Refining a Nanobody Against an Hpt Domain Protein

A histidine projects from a helix of an Hpt domain-containing protein from Pseudarthrobacter, offering a ring that can both accept close packing and form hydrogen bonds. It lies at the center of the site addressed here by a nanobody of 118 residues. All structures and effects on binding described below come from computer prediction, not from measurement.

Target sequence: MKEHMAIHAGGQVFDTAALTNLAEQLQSVTAARNYAEAFVDLLPERYEHILDALGNDDIPASLNAVLSLKANAHMVGSLAMEQTCQTLYRYVRAGDTSAAAQYAPLLSADIHAATEAIAEFLNAVPRWHDK

Starting nanobody: QVQLQESGGGLVQAGGSLRLSCAGSGRPLSDFVIAWFRQAPGKEREFVSSIASTTDITVYRDSVKGRFTIARDNAANAVYLQMNSLKPEDTAVYYCAAADSETRTIYWGQGTQVTVSS

In silico complex, binder last:
Amino acid sequence: MKEHMAIHAGGQVFDTAALTNLAEQLQSVTAARNYAEAFVDLLPERYEHILDALGNDDIPASLNAVLSLKANAHMVGSLAMEQTCQTLYRYVRAGDTSAAAQYAPLLSADIHAATEAIAEFLNAVPRWHDK
Amino acid sequence: QVQLQESGGGLVQAGGSLRLSCAGSGRPLSDFVIAWFRQAPGKEREFVSSIASTTDITVYRDSVKGRFTIARDNAANAVYLQMNSLKPEDTAVYYCAAADSETRTIYWGQGTQVTVSS
Repeated sequence: MKEHMAIHAGGQVFDTAALTNLAEQLQSVTAARNYAEAFVDLLPERYEHILDALGNDDIPASLNAVLSLKANAHMVGSLAMEQTCQTLYRYVRAGDTSAAAQYAPLLSADIHAATEAIAEFLNAVPRWHDK
Repeated sequence: QVQLQESGGGLVQAGGSLRLSCAGSGRPLSDFVIAWFRQAPGKEREFVSSIASTTDITVYRDSVKGRFTIARDNAANAVYLQMNSLKPEDTAVYYCAAADSETRTIYWGQGTQVTVSS
């Protein structure tokens, strides 16, 4: 079976192989689908948590929140969000929470794009639609 | 490449309403995710609301849900933030931002002051 090479949403390219690889590692399409759906459902809360930690200049909380989102973005194939998180991580580690906060609109865009791309992938690929 | 200008800020009593406008020039705002941020004195900018470029799906900070509404008007090349039931903690400079995720570019407006008196 052949997965799509890429899905475009919000001007971004998503790695559709990431969720297929997760399903293979878990030996369960259902488990991978649940992971992707939970990821999308939690995005607004994760985003608010990152921005609140930055706004309070809480370096440990900011690092933890950004790294957690980066890892989840990697697992679902959101390449742009992973890159944004890496940039945010770099600013926070350097102690520059102001720069990190000013970079945040790209994370807003990444959240919208990831939500659309994952929904499109899960509904367009037959084995993901029912499982 | 795109220029953003906020307007509609001012002084309002608690419980009042304001509508902020983010007017775009140079490019259509429909090319971007548009987000509102706010910055209170001594704090970093915090997220308020955003609207998707094509689907008009919206996201809100928990503390403003049910009180604030973001809407896009492509004919006017503008995005609005309707703010109802305003509270003193909503006092801040409000900024709009346009995010182009294809080019990884952020455009910020100059900000508009909102002051909510108790």

Numbering runs sequentially along each chain and follows no antibody scheme. In the starting model, the binder's CDR1 and CDR2 gather around the target's His112. CDR3 covers the target's Pro105 and Leu106 and reaches Gly10 and Gln12, while the framework meets the target helix bearing Tyr47 and Glu48. Each round makes substitutions in the template, the best design so far, and compares the result with it.

The first round makes T55Y/E102K. The binder's Thr55, in CDR2, hydrogen-bonds to the target's Glu116, and Glu102, in CDR3, rests against the target's Gly11. With both substitutions in place, the binder is predicted to bind far worse, and the template stands. The variant cannot be placed reliably on the target. Tyrosine may be too long to reproduce threonine's hydrogen bond, but the charge reversal at position 102 could equally be responsible.

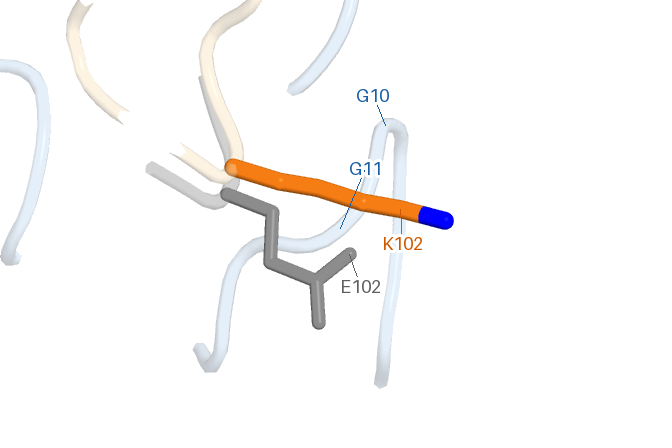
E102K beside the target's Gly10 and Gly11, with the old side chain gray, the new one orange and target residues blue, as in all close-ups. Only one of the repeated predictions is pictured each time, with dashes for its possible hydrogen bonds; some don't hold up in repeat predictions, and the text doesn't count them.

Round two makes T58F/I106V. The binder's Thr58, in CDR2, only grazes the target's His112, while Ile106, in CDR3, lies against the target's Tyr103, Pro105 and Leu106. Engineered into the template, the pair leaves predicted binding about the same and is not kept. Phenylalanine remains at the margin, and valine gives up Tyr103 but keeps the proline and leucine. Elsewhere, the binder's Ile57 gains contact with the target's Glu116 as some framework contacts lapse. The shorter branched side chain apparently still covers the hydrophobic patch adequately.

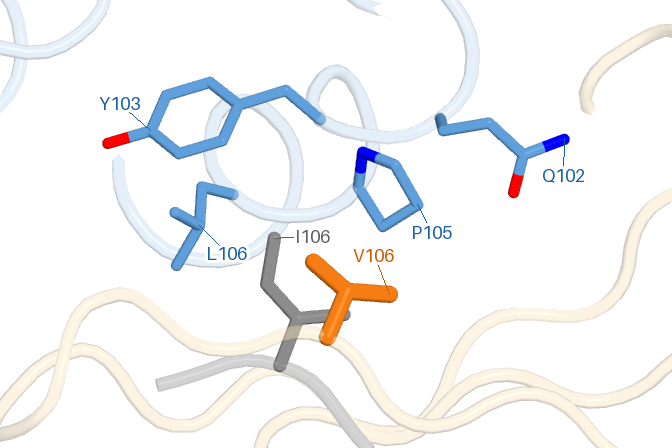
I106V with the target's Gln102, Tyr103, Pro105 and Leu106.

Round three makes R104S in CDR3. The binder's Arg104 forms a salt bridge with the target's Asp110, hydrogen-bonds to its Thr84 and lies along its Leu106. With serine there, the hold on the target is expected to loosen greatly, so arginine stays. No dependable arrangement of the complex emerges. Serine has neither the reach nor the charge to replace these interactions, which probably anchor the loop.

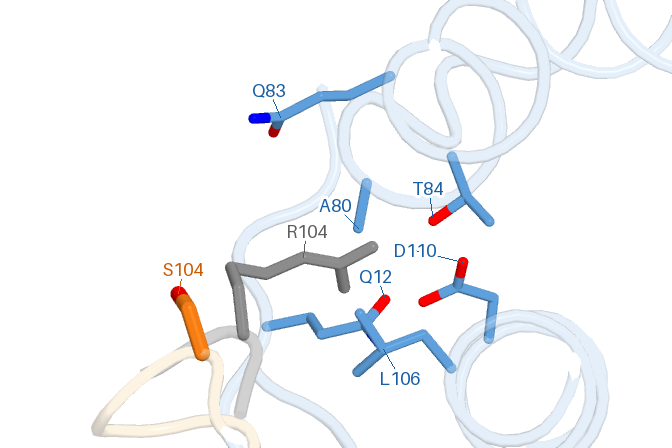
R104S with the target's Thr84, Leu106 and Asp110.

In round four the change is S101W. The binder's Ser101, in CDR3, hydrogen-bonds to the target's Gln12 and to the backbone of its Gly10. The predicted outcome is a steep decline, and the variant is dropped. Its position on the target is uncertain, but a plausible explanation is that the large indole ring finds no room where serine fitted.

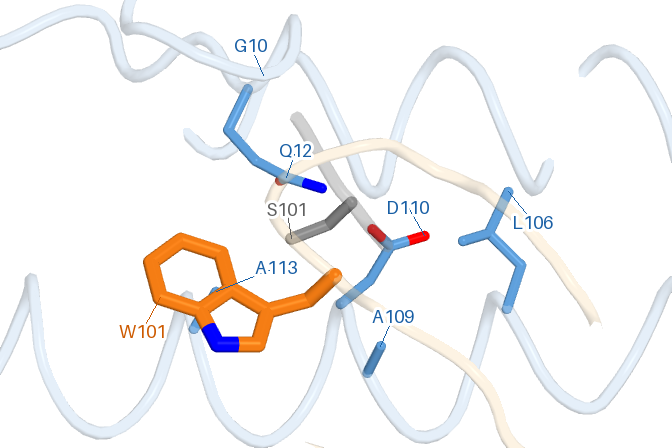
S101W with the target's Gly10, Gln12, Ala109 and Asp110.

Round five makes R104F, again replacing the arginine that engages the target's Thr84, Leu106 and Asp110. With phenylalanine in place, the binder is predicted to bind far worse, and the template is unchanged. No trustworthy binding geometry is found. The ring could in principle cover a leucine, but it supplies neither charge nor hydrogen bonds, suggesting that bulk alone does not satisfy this position.

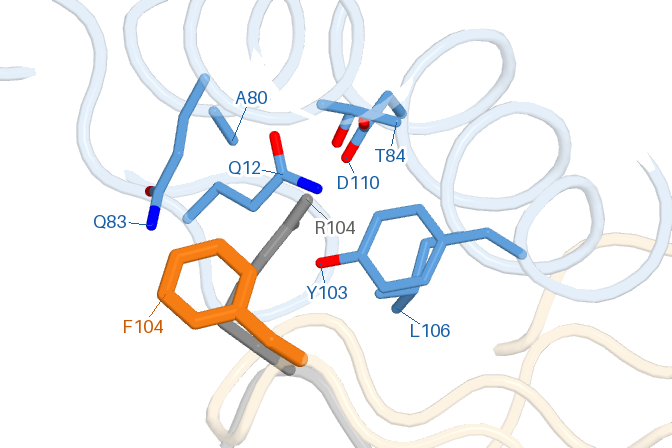
R104F with the target's Thr84, Tyr103, Leu106 and Asp110.

Round six makes I57V in CDR2, where the binder's isoleucine just brushes the target's His112. Introduced into the template, the substitution tightens predicted binding, and this variant becomes the new template. Valine, shorter by a methylene group, touches the histidine just as lightly. The contacts do not explain the gain.

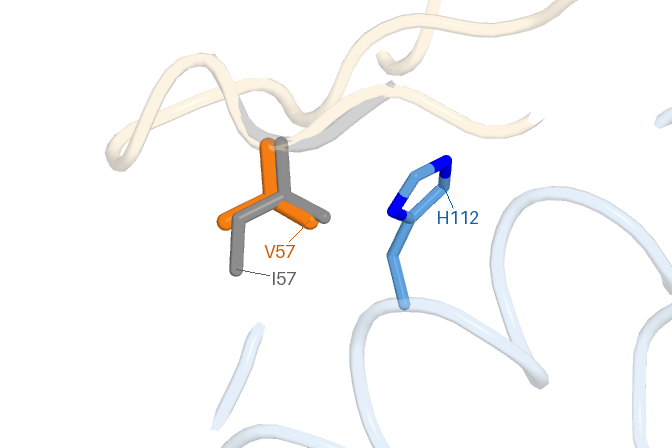
I57V beside the target's His112.

Round seven makes V33Y/T58V. The binder's Val33, in CDR1, nestles against the target's Ser108, Ala109 and His112, while Thr58 is peripheral. With both present, the hold is expected to weaken sharply, and neither is kept. The model cannot settle on a bound position. Since position 58 took phenylalanine in round two, suspicion falls on tyrosine crowding the helix, although this pair does not isolate it.

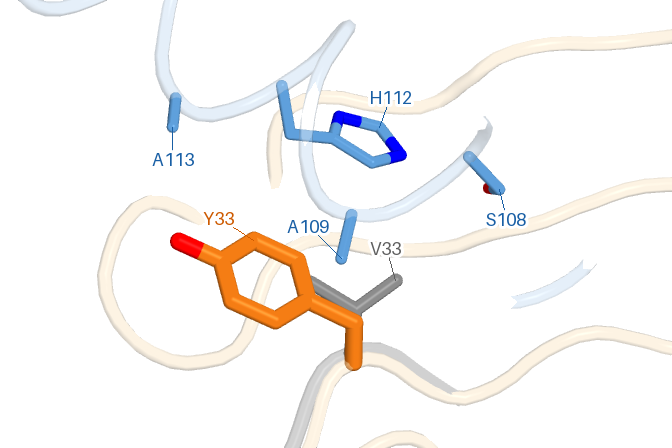
V33Y with the target's Ser108, Ala109, His112 and Ala113.

In round eight the change is I51R, at a CDR2 residue that has little contact with the target's His112. The computed outcome is a decline, so isoleucine stays. Arginine gains no partner. Meanwhile, the binder's Thr55 loses its packing against the target's Glu116, and the binder's Trp108 loses a hydrogen bond to the backbone of the target's Gln102. Position 51 usually faces into a nanobody's core, so a charge there may disturb the interface indirectly.

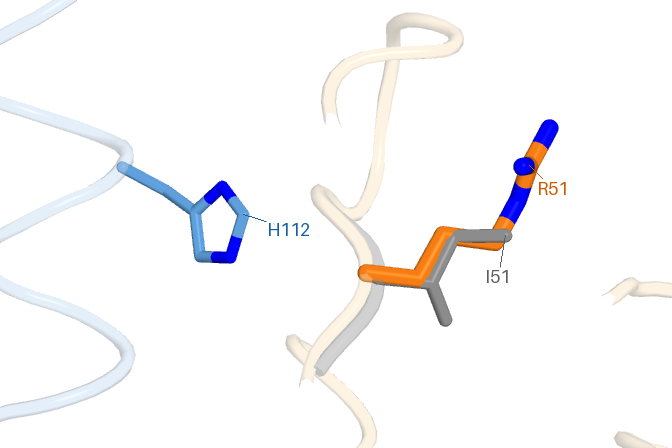
I51R with the target's His112.

Round nine makes V57Q/A99I. The binder's Val57 skims the target's His112, and Ala99, in CDR3, touches the target's Pro105 and Leu106. With the pair in place, the binder is predicted to bind better, and both substitutions enter the template. Gln57 hydrogen-bonds to His112, with a backbone hydrogen bond as well, and lies against the target's Thr115. Ile99 contacts only Leu106, and some nearby packing is lost. The new polar bonds offer a likely explanation, but isoleucine also suits a leucine partner, and their contributions cannot be separated.

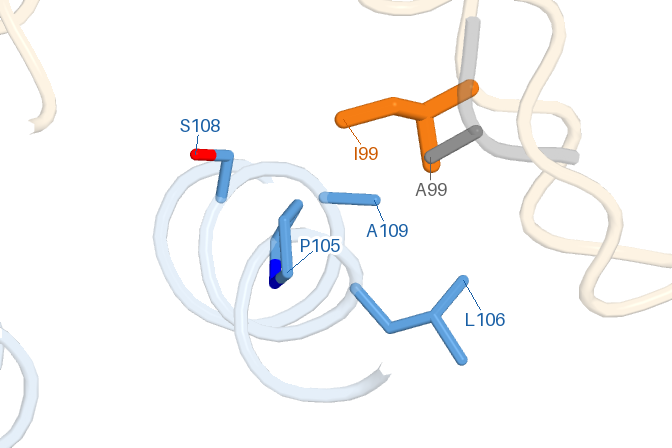
A99I with the target's Pro105, Leu106, Ser108 and Ala109.

Round ten makes A52Q/V59S in CDR2. Both original residues rest on the target's His112, and Val59 also reaches the target's Pro44. Built into the template, the pair greatly loosens predicted binding and is discarded. No reliable complex is obtained. Glutamine may crowd the histidine, serine may take away useful hydrophobic cover, or both.

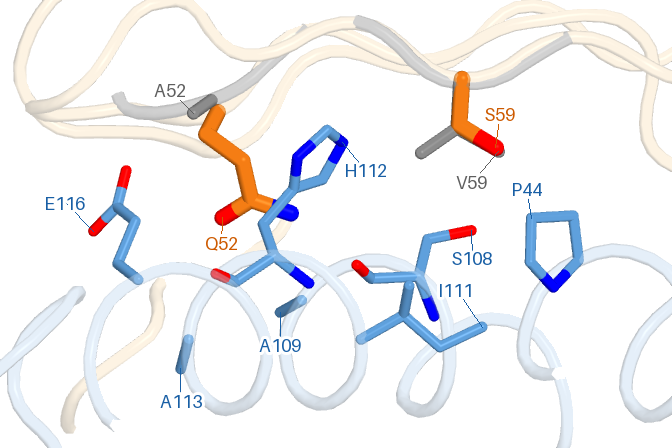
V59S and A52Q with the target's Pro44, Ile111, His112 and Glu116.

Round eleven makes S50P/Q57Y. The binder's Ser50 and Gln57, both in CDR2, hydrogen-bond to the target's His112, and Gln57 also touches its Thr115. When both are replaced, the hold is expected to slacken greatly, and the template stands. The bound arrangement is unresolved. Proline removes a hydroxyl and constrains the backbone, while tyrosine is unlikely to match glutamine's bonding geometry, so either could be at fault.

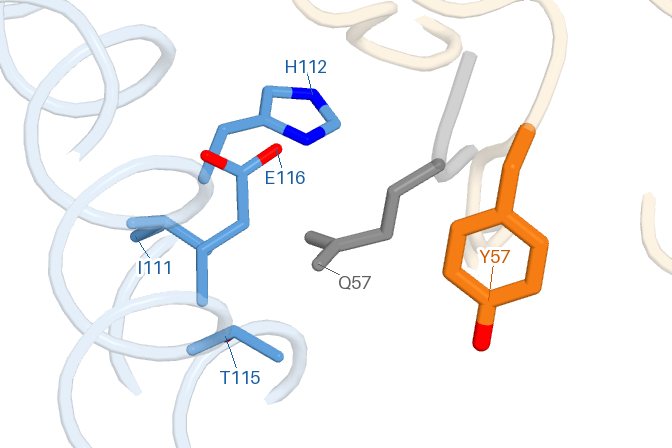
Q57Y with the target's Ile111, His112, Thr115 and Glu116.

In round twelve the change is S50D/R104K, replacing the serine bonded to the target's His112 and the arginine bonded to its Thr84 and Asp110. The predicted outcome is a large decline, and the pair is set aside. Asp50 hydrogen-bonds to the target's Ser108 and His112. Lys104 still lies along the target's Leu106 but loses both polar partners. The binder's Val59 and Trp108 also lose contact with the target's His112 and Pro105, respectively. Positive charge may be insufficient without arginine's broad guanidinium group, though placing aspartate within the interface could be costly too.

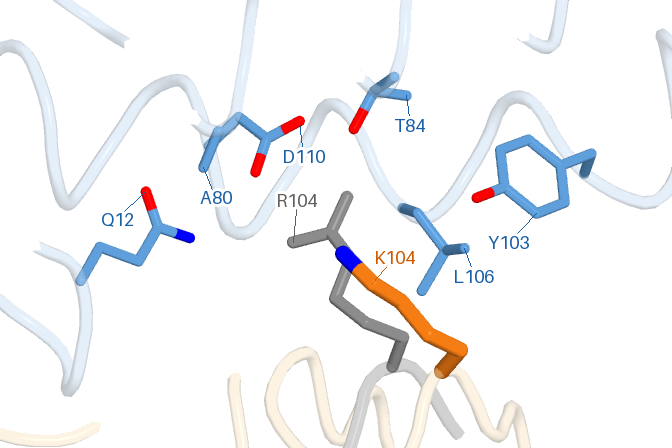
R104K with the target's Thr84, Leu106 and Asp110.

Round thirteen makes S50G/I106L. The binder's Ser50 bonds to the target's His112, and its Ile106 covers the target's Pro105 and Leu106. With these substitutions in place, the binder is predicted to bind far worse, and neither is retained. No convincing docked position is found. Glycine cannot make serine's side-chain hydrogen bond, and leucine lacks the branching near the backbone shared by isoleucine and valine. Either difference might matter.

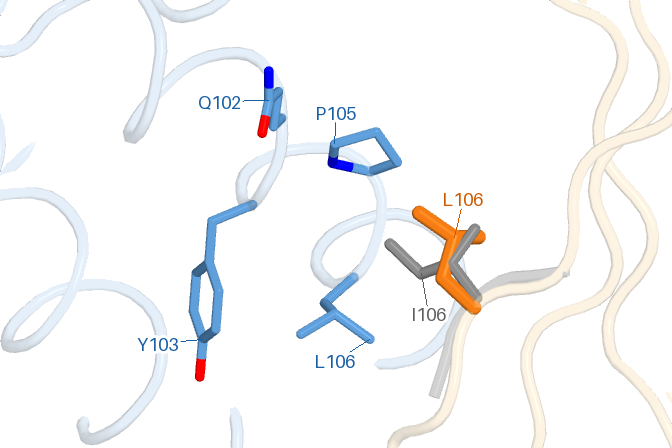
I106L with the target's Gln102, Tyr103, Pro105 and Leu106.

Round fourteen makes A52L/R104S, replacing the alanine against the target's His112 and the arginine paired with its Asp110. Engineered into the template, the combination severely weakens predicted binding and is dropped. The complex is again poorly defined. R104S alone had a similarly large effect in round three, so little can be learned about leucine at position 52.

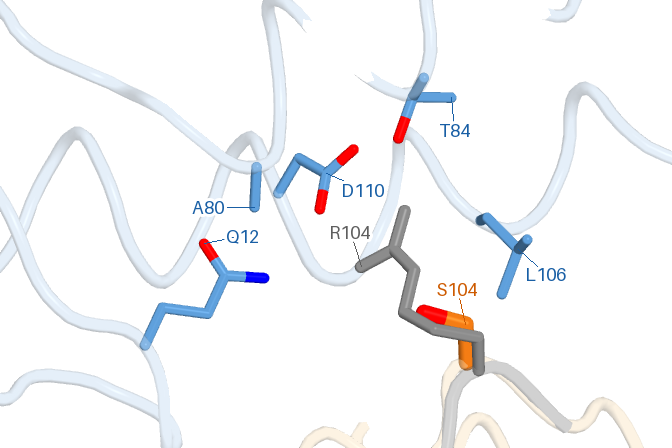
R104S with the target's Gln12, Thr84, Leu106 and Asp110.

Round fifteen makes A52G/T54R in CDR2. The binder's Ala52 rests on the target's His112, while Thr54 scarcely reaches the target's Glu116. Provided both substitutions are present, the hold is expected to tighten, and the pair joins the template. Gly52 has little contact with the histidine, but Arg54 forms salt bridges with the target's Glu116 and Glu120. These glutamates lie a helical turn apart, well placed for a long, positive side chain. That pairing plausibly helps, although glycine may also let the loop settle differently.

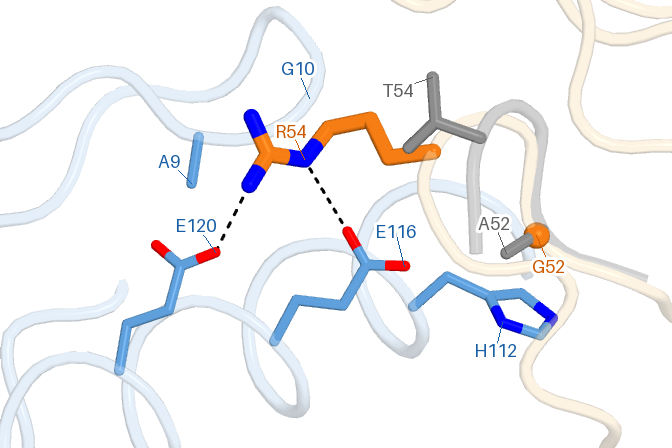
T54R and A52G with the target's His112, Glu116 and Glu120.

In round sixteen the change is S101T. In the current template, the binder's Ser101 only grazes the target's Gly10, Gln12 and Ala109. The computed outcome is essentially no change, and serine stays. Threonine brushes only Ala109, and the binder's Ile99 loses contact with the target's Leu106. The position seems to accept an extra methyl group, though not the bulk of tryptophan.

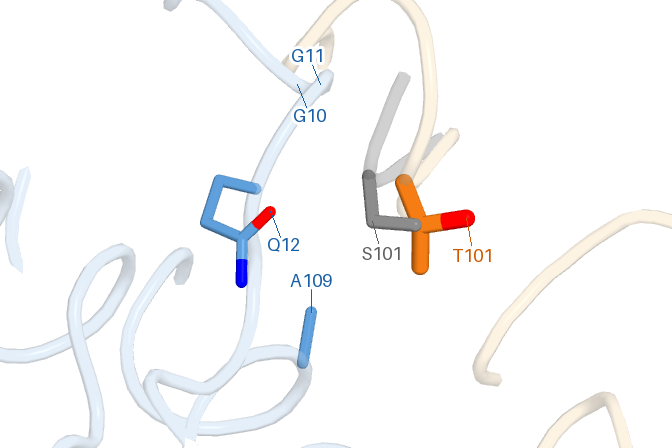
S101T with the target's Gly10, Gly11, Gln12 and Ala109.

Round seventeen makes S50T/I51T. The binder's Ser50 hydrogen-bonds to the target's His112, which Ile51 hardly contacts. With both threonines in place, the binder is predicted to bind far worse, and the template stands. Thr50 keeps the hydrogen bond and presses against the target's Ser108 and His112, while Thr51 stays marginal. However, the binder's Gln57 loses its backbone hydrogen bond to the histidine, and Val59 no longer rests on it. Crowding at position 50 or weaker core packing at 51 could have shifted CDR2.

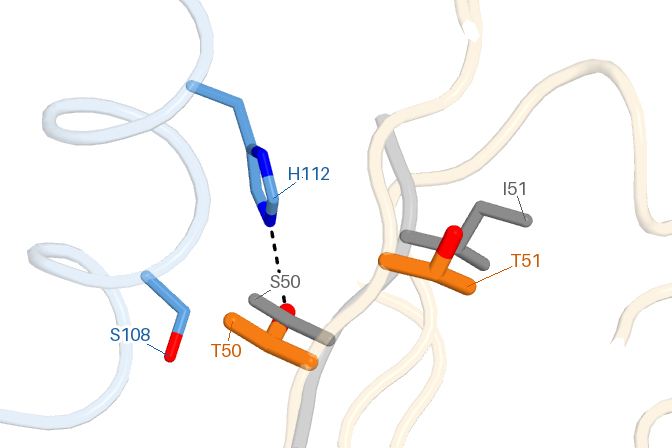
S50T and I51T with the target's Ser108 and His112.

Round eighteen makes G52A/R54S. The binder's Gly52 sits at the edge of the target's His112, and Arg54 bridges the target's Glu116 and Glu120. Introduced into the template, the pair loosens predicted binding and is not kept. Alanine regains its contact with the histidine, but serine only skims Glu116, and the salt bridges disappear. This fits a role for the arginine, although positions 52 and 54 have again changed together.

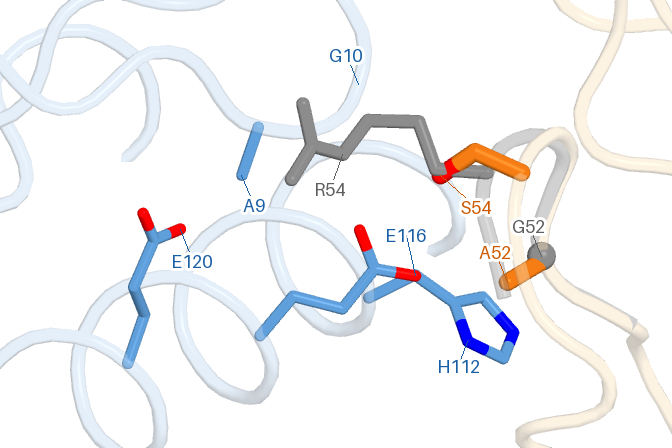
R54S and G52A with the target's His112, Glu116 and Glu120.

The best design overall is the one from round fifteen, carrying A52G/T54R/I57Q/A99I relative to the start. It is predicted to bind far better than the starting nanobody, and its interface is modelled with confidence.

Final nanobody: QVQLQESGGGLVQAGGSLRLSCAGSGRPLSDFVIAWFRQAPGKEREFVSSIGSRTDQTVYRDSVKGRFTIARDNAANAVYLQMNSLKPEDTAVYYCAAIDSETRTIYWGQGTQVTVSS

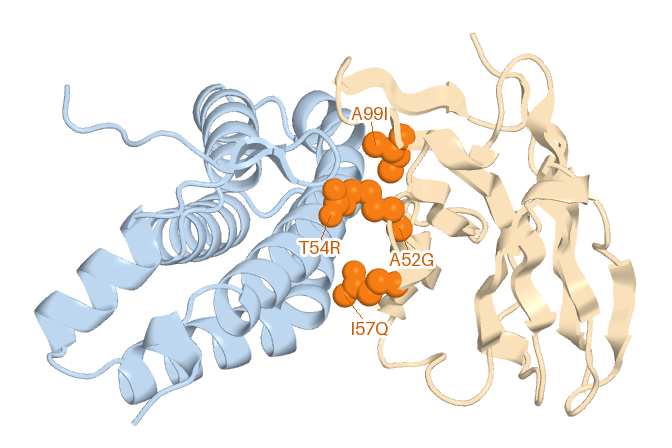
The whole final complex, with the target pale blue, the binder pale orange and side chains that differ from the start as orange spheres.

The predictions favor a binder that surrounds the target's His112 without crowding it. Ser50 and Gln57 supply hydrogen bonds, Val33 and Val59 provide compact hydrophobic cover, and position 52 stays small. The helix's acidic residues suit arginine: the binder's Arg104 pairs with the target's Asp110 and bonds to its Thr84, while the binder's Arg54 reaches the target's Glu116 and Glu120, supported by a hydrogen bond from Thr55. The target's Pro105 and Leu106 suit hydrophobic partners, provided by the binder's Ile99 and Ile106 together with framework Phe37 and Trp108.

The predictions most clearly disfavor replacing the binder's Arg104, putting tryptophan at position 101 or putting arginine at 51. Every variant that alters Ser50 also fares poorly in the models, as do those with large side chains at 33, 52 or 55, but each carries a second substitution, so those cautions are less certain.